Side-chain replacements in a nanobody against nucleolar transcription factor 1

Target, nucleolar transcription factor 1: GSSGSSGPKKPPMNGYQKFSQELLSNGELNHLPLKERMVEIGSRWQRISQSQKEHYKKLAEEQQRQYKVHLDLWVKSLSPQDRAAYKEYISNKRKSGPSSG

Starting nanobody, numbered sequentially like the target: QVQLQESGGGLVEAGGSLRLSCLGSGLSSPLLRIGWFRQAPGKEREFVASILLMVGLTNYADSVKGRFTISRDNAKNTVYLQMSSLKPEDTAVYYCAGGDLFNNRVWGQGTQVTVSS

Backbone model:
């Protein structure tokens, strides 16, 4: 796909999503079909300690903070034309919430 | 960009032991979890063991539980795989791999482990 249409990957919203995203991406569970990967991830999440869950919450929050920085840098790296197109896309996305807009 | 370099592979007799090392360098993107994977000829790469570097949480494939131990030395940026009671079916190229906060993955080049009967 075009690099001009993609930005930084969106961050996980919470610790569980960070935990899940990591395990799905690191290849550790690739021997399992996808449904079974999700079952295994949920089972592991239930077994890890509260302090380990808190660790993943903090990782998700840090990824969210860095996402904002990376997004700003990515926008600045666009050509003036692409930056204007992105800003218009974002503006229209805010207006598209009300379909009458 | 982080680079990973495996070492410690070689030829060993069945029942023997070997310790693999995975050295990280290039600290621009700290890794959160390091895993070991192996690939025998004609087979898919398979998970062996992983460790979450900050807290030490480990996981092992069923085929190696009780025989292999993953550990870390964060001061040396090194993860170890201690392999014991080796079997010919453990023969493979062993890779270490890790992911950063954004799940960008890096892989080492691999080290050959050959277990003779």
């Amino acid at each position: 796909g075009s690099s001009g249409s993609s930005g930084p990957k969106k961050p996980p919203m919470n610790g569980y999503q960070k935990f899940s995203q990591e395990l799905l991406s690191n290849g550790e569970l690739n021997h399992l079909p996808l449904k079974e990967r999700m079952v295994e991830i949920g089972s592991r999440w239930q077994r890890i300690s509260q302090s380990q869950k808190e660790h993943y919450k903090k990782l998700a929050e840090e990824q969210q903070r860095q996402y904002k920085v990376h997004l700003d840098l990515w926008v600045k790296s666009l050509s003036p034309q692409d930056r204007a197109a992105y800003k218009e896309y974002i503006s229209n996305k805010r207006k598209s919430g009300p379909s009458s807009g | 960009q982080v680079q990973l370099q495996e070492s410690g592979g070689g030829l060993v007799e069945a029942g023997g032991s070997l310790r693999l090392s995975c050295l990280g360098s290039g600290l621009s993107s700290p890794l959160l979890r390091i895993g070991w994977f192996r690939q025998a000829p004609g087979k898919e790469r398979e998970f062996v063991a992983s460790i979450l570097l900050m807290v030490g949480l480990t996981n092992y494939a069923d085929s190696v539980k009780g025989r292999f131990t993953i550990s870390r030395d964060n001061a040396k940026n090194t993860v170890y795989l201690q392999m014991s009671s080796l079997k010919p079916e453990d023969t493979a190229v062993y890779y270490c791999a890790g992911g950063d906060l954004f799940n960008n993955r890096v892989w080492g080049q691999g080290t050959q482990v050959t277990v003779s009967s």

All structures and changes in binding described here were computed, not measured in the laboratory.

1. The starting design served as the reference for L32T, V55F and L101F. Binder L32 (CDR1) had touched target L59, V55 (CDR2) target H55, and L101 (CDR3) target K18, L59, E62 and Q63. Predicted affinity decreased, and the variant was dropped. T32 hydrogen-bonded to target E22 instead, while both phenylalanines reached additional residues. F101 met target Q66 as binder F102 lost it, suggesting competition for space.

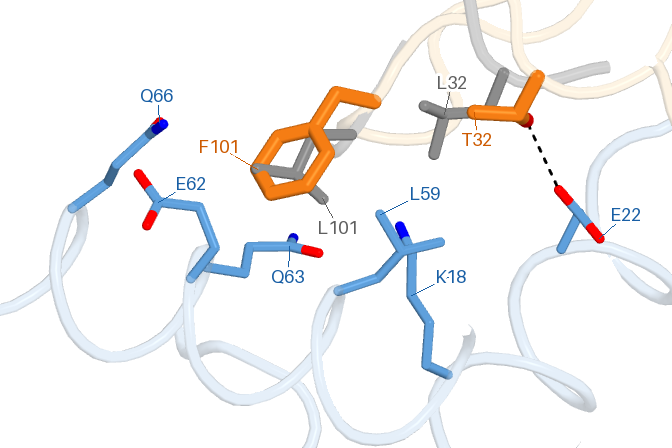
L101F and L32T near target K18, E22, L59, E62, Q63 and Q66, with old side chains gray, new ones orange and target residues blue. The close-ups each come from a single predicted structure, whose polar contacts are dashed; only those that persist from model to model count as bonds in the text.

2. L32F, M54F and F102I altered residues resting on target L59, on H55, and on Q63, Q66 and H70, respectively. A large predicted loss followed, leaving the reference unchanged. No reliable pose emerged, but since all three positions stayed hydrophobic, shape may have mattered.

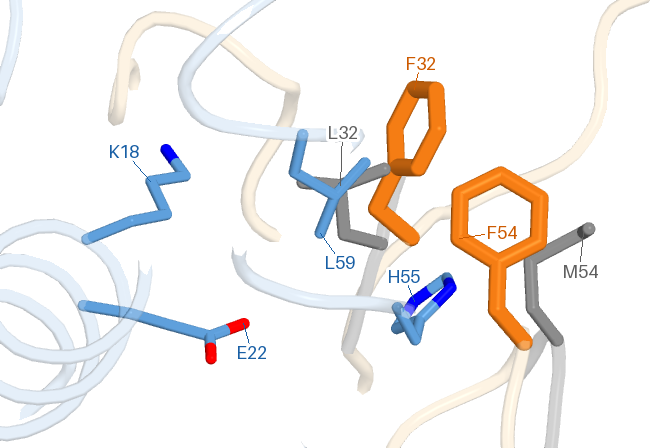
M54F and L32F, overlaid on the reference pose, with target K18, E22, H55 and L59.

3. L52M replaced a CDR2 leucine lying against target Y56, while F102Y added a hydroxyl to the ring on target Q63, Q66 and H70. The pair was predicted to destabilize the complex greatly and was discarded. Its placement was uncertain, so neither conservative replacement could be singled out.

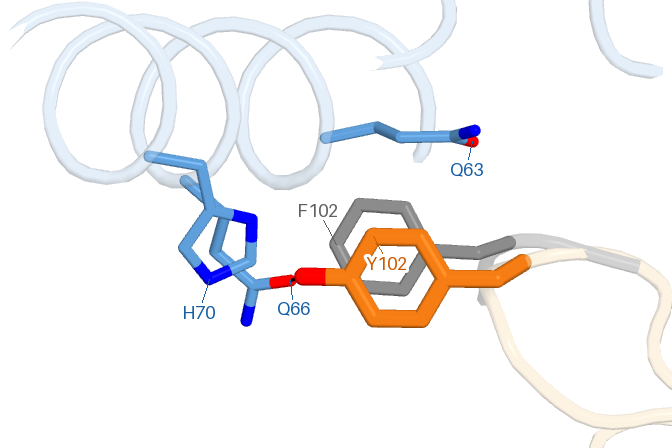
F102Y beside target Q63, Q66 and H70.

4. R33F, N59D and R105E changed polar contacts in every CDR. Binder R33 had formed a salt bridge with target E22 and a hydrogen bond with Y56, while binder N59 and R105 had bonded to target E28 and the N26 backbone, respectively. Expected to be a much weaker binder, the variant was rejected. It had no dependable pose; making the binder more negative opposite target E22 and E28 was plausibly unfavorable.

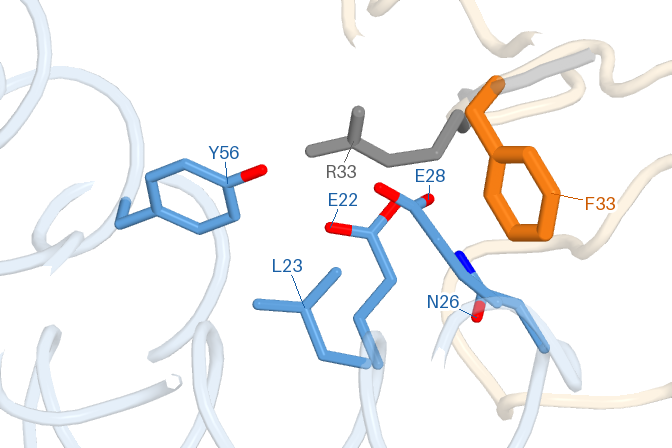
R33F, superposed on the reference pose, with target E22, L23, N26, E28 and Y56.

5. In CDR2, S50M replaced a serine hydrogen-bonded to target E28, and L57I a leucine touching target I48. Predicted affinity fell sharply, and the reference stood. The binder could not be placed with confidence. Methionine lacks the serine hydroxyl, and isoleucine branches nearer the backbone than leucine, so either could have spoiled the fit.

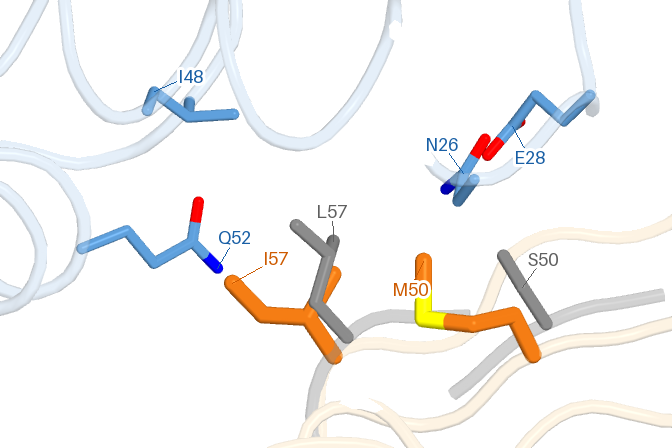
L57I and S50M with target N26, E28, I48 and Q52.

6. L57D and L101R put charges where leucines had contacted target I48 and target L59, E62 and Q63. They were predicted to weaken binding and were not retained. D57 only grazed target I48. R101 kept the backbone hydrogen bond to target K18 and the L59 contact, but left E62 and Q63, forming no salt bridge. Reduced packing probably contributed, as may a new approach of binder R33 to the like-charged target R44.

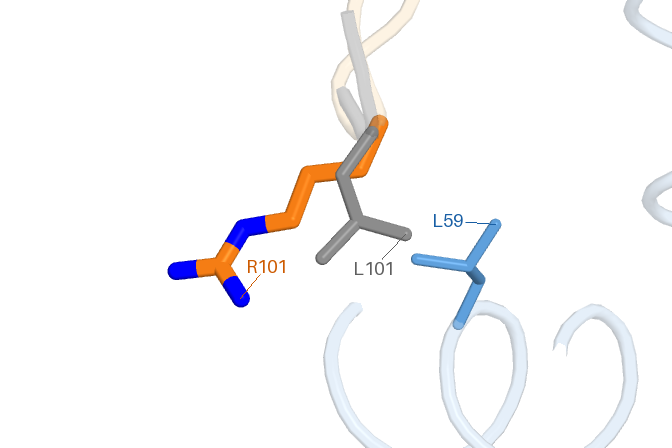
L101R near target L59, with the earlier binder overlaid on the new pose.

7. L52V and M54K changed residues on target Y56 and H55, while G99L added a side chain at a CDR3 position without steady contact. The result was a predicted gain, and this variant became the reference. L99 packed against target E22, S25 and N26, and binder R33 also reached N26. K54 stayed on target H55, whereas V52 only brushed its surroundings. Filling unused space at 99 and easing crowding at 52 were both plausible explanations.

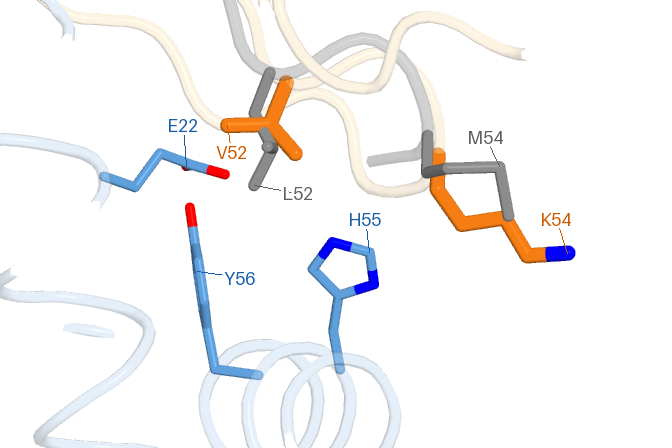
L52V and M54K with target E22, H55 and Y56.

8. V52L restored leucine where valine lightly touched target E22, H55 and Y56, and V55I enlarged a residue on target Q52 and H55. The variant was predicted to destabilize the complex markedly and was set aside. L52 regained target Y56 and I55 kept the valine's partners, but binder L57 lost target I48. Extra bulk in CDR2 may have displaced it.

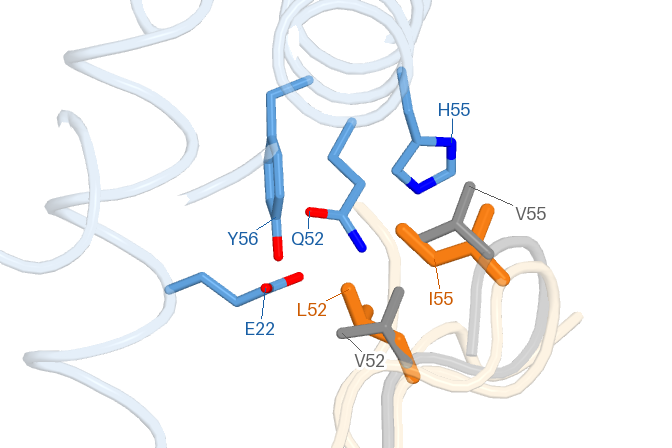
V52L and V55I with target E22, Q52, H55 and Y56.

9. S50R, F102T and N103E replaced the serine bonded to target E28, the ring on target Q63, Q66 and H70, and a CDR3 asparagine against target S25. Predicted affinity decreased steeply, so none was kept. No trustworthy pose was obtained. Arginine may have been too large despite complementing the acid's charge, and threonine offered much less surface than phenylalanine.

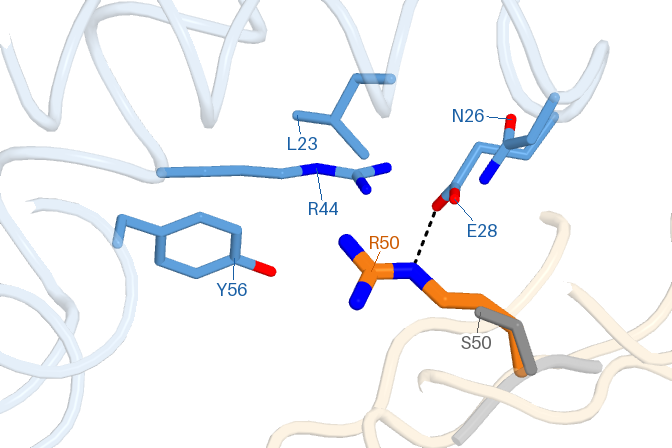
S50R amid target L23, N26, E28, R44 and Y56.

10. L31I in CDR1 and L53P in CDR2 changed leucines with no steady target contact. Together they were predicted to strengthen binding, giving a new reference. Neither new residue engaged the target, but the backbone of binder V55 gained a hydrogen bond to target Q52. Proline restricts backbone motion, so an indirect effect on loop shape was possible.

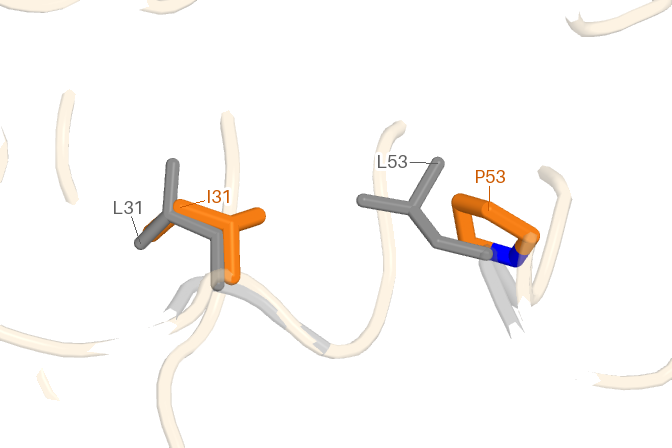
L31I and L53P, with no target residue close enough to be drawn.

11. L57M and N59D altered residues then touching target I48 and Q52, and target R44, respectively. This variant was expected to be a weaker binder and was not adopted. M57 exchanged target I48 for Y56, and binder V55 lost its backbone bond. D59 formed a salt bridge with target R44 but also lay near E28, whose repulsion may have offset the attraction.

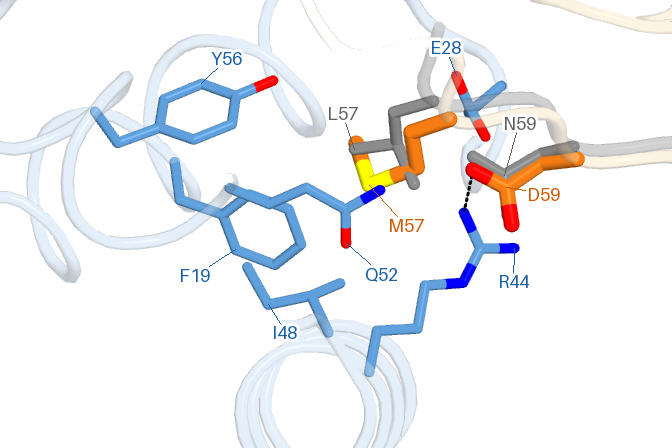
L57M and N59D with target F19, E28, R44, I48, Q52 and Y56.

12. S50Y and L57F placed aromatic rings where serine had bonded to target E28 and leucine had met target I48 and Q52. The predicted loss was large, and the reference was retained. The pose shifted: Y50 bonded to target E22 and Y56, and F57 lay on target Q52 and H55. Binder R33 lost its links to target N26, E28 and Y56, suggesting that the added bulk disrupted this polar network.

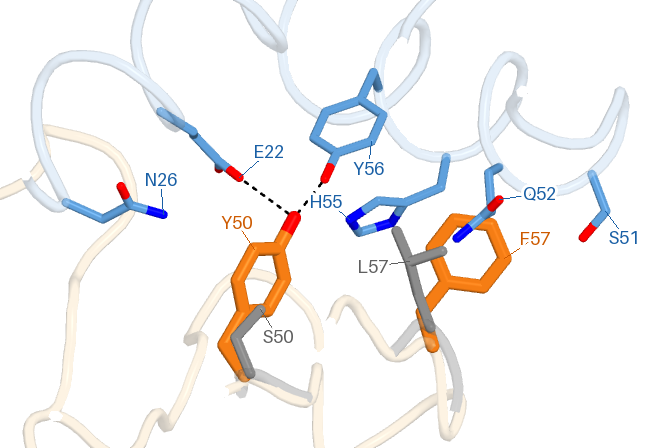
L57F and S50Y with target E22, N26, S51, Q52, H55 and Y56, the earlier binder superposed on the new pose.

13. V52I, L57F and N59T changed CDR2 residues contacting target H55, I48 and Q52, and R44, respectively. They were predicted to weaken binding considerably and were discarded. I52 added target Y56 and T59 bonded to target E28, but F57 lacked the I48 contact and binder K54 left target H55. Larger side chains again seemed to unsettle the loop.

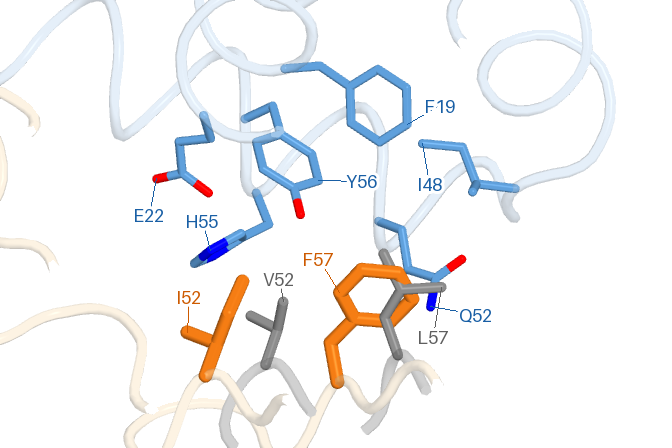
L57F and V52I with target F19, E22, I48, Q52, H55 and Y56.

14. L32G, R33F and V55Y replaced the leucine on target L59, the arginine now bridging target E22 and E28, and the valine on target Q52 and H55. Predicted affinity dropped greatly, and the reference stayed. As with the earlier R33F variant, no convincing pose emerged. Losing the arginine's charge was a likely cause, though it was never tested alone.

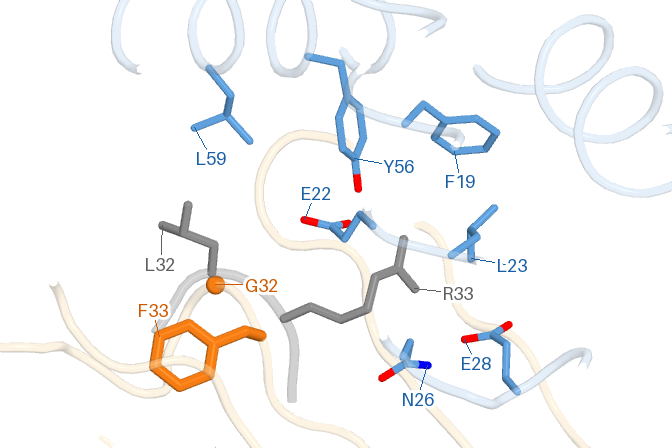
R33F and L32G, laid onto the reference pose, with target F19, E22, L23, N26, E28, Y56 and L59.

15. Within CDR1, S28T and I34A changed residues without steady target contact, and L32K changed the leucine on target L59. The combination was predicted to stabilize the complex and became the reference. K32 still touched target L59, presumably through its aliphatic stem, while T28 and A34 made no lasting contact. Hydrogen bonds from binder V55 to target Q52 and binder R105 to the target S25 backbone disappeared, so the contacts did not explain the gain.

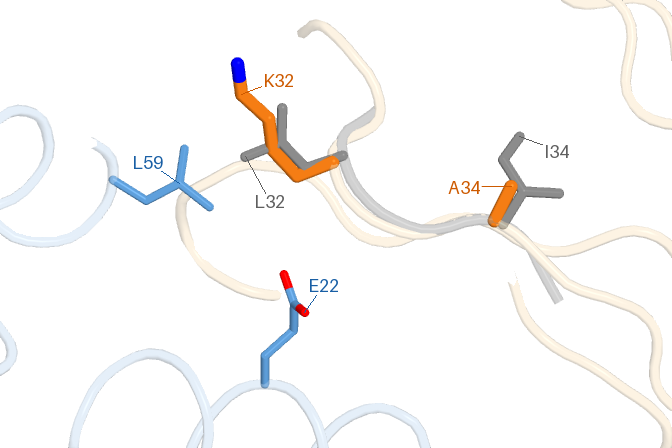
L32K and I34A with target E22 and L59.

16. I31L and V52L restored the starting leucines, at a position without steady contact and at one touching target H55. A large predicted loss resulted, and both were rejected. The pose was unresolved. Every variant that enlarged V52 had fared much worse, consistent with limited room there, although other replacements always accompanied it.

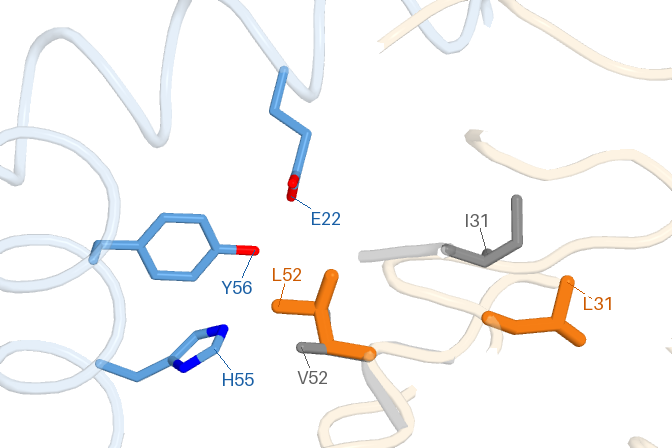
V52L and I31L, overlaid on the reference pose, with target E22, H55 and Y56.

The best design overall was variant 15, which carried S28T, L31I, L32K, I34A, L52V, L53P, M54K and G99L. It had a confidently modelled interface and was expected to be a much stronger binder than the starting design.

Final sequence: QVQLQESGGGLVEAGGSLRLSCLGSGLTSPIKRAGWFRQAPGKEREFVASIVPKVGLTNYADSVKGRFTISRDNAKNTVYLQMSSLKPEDTAVYYCAGLDLFNNRVWGQGTQVTVSS

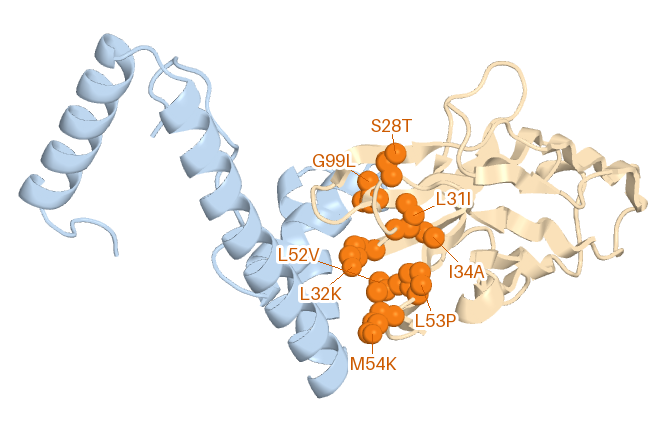
The whole final complex, with the target pale blue, the binder pale orange and side chains differing from the start as orange spheres.

Because replacements always came in groups, preferences at single positions remained inferences. The predictions favored a binder with R33 pairing with target E22 and E28 and bonding to Y56, a small hydroxyl at 50 for target E28, and a neutral amide at 59 beside target R44. Around this polar center, they favored compact valines at 52 and 55 against target H55, and leucine at 57 reaching target I48. In CDR3, they favored L99, N103 and R105 along target S25 and N26, with L101 and F102 covering the target helix from L59 to H70. Lysine was accommodated at 32 and 54, and I31 and P53 were favored together despite making no steady contact. The predictions argued against removing R33, introducing acids near target E28, enlarging 50, 52 or 55, and replacing L57, L101 or F102, even with similar side chains.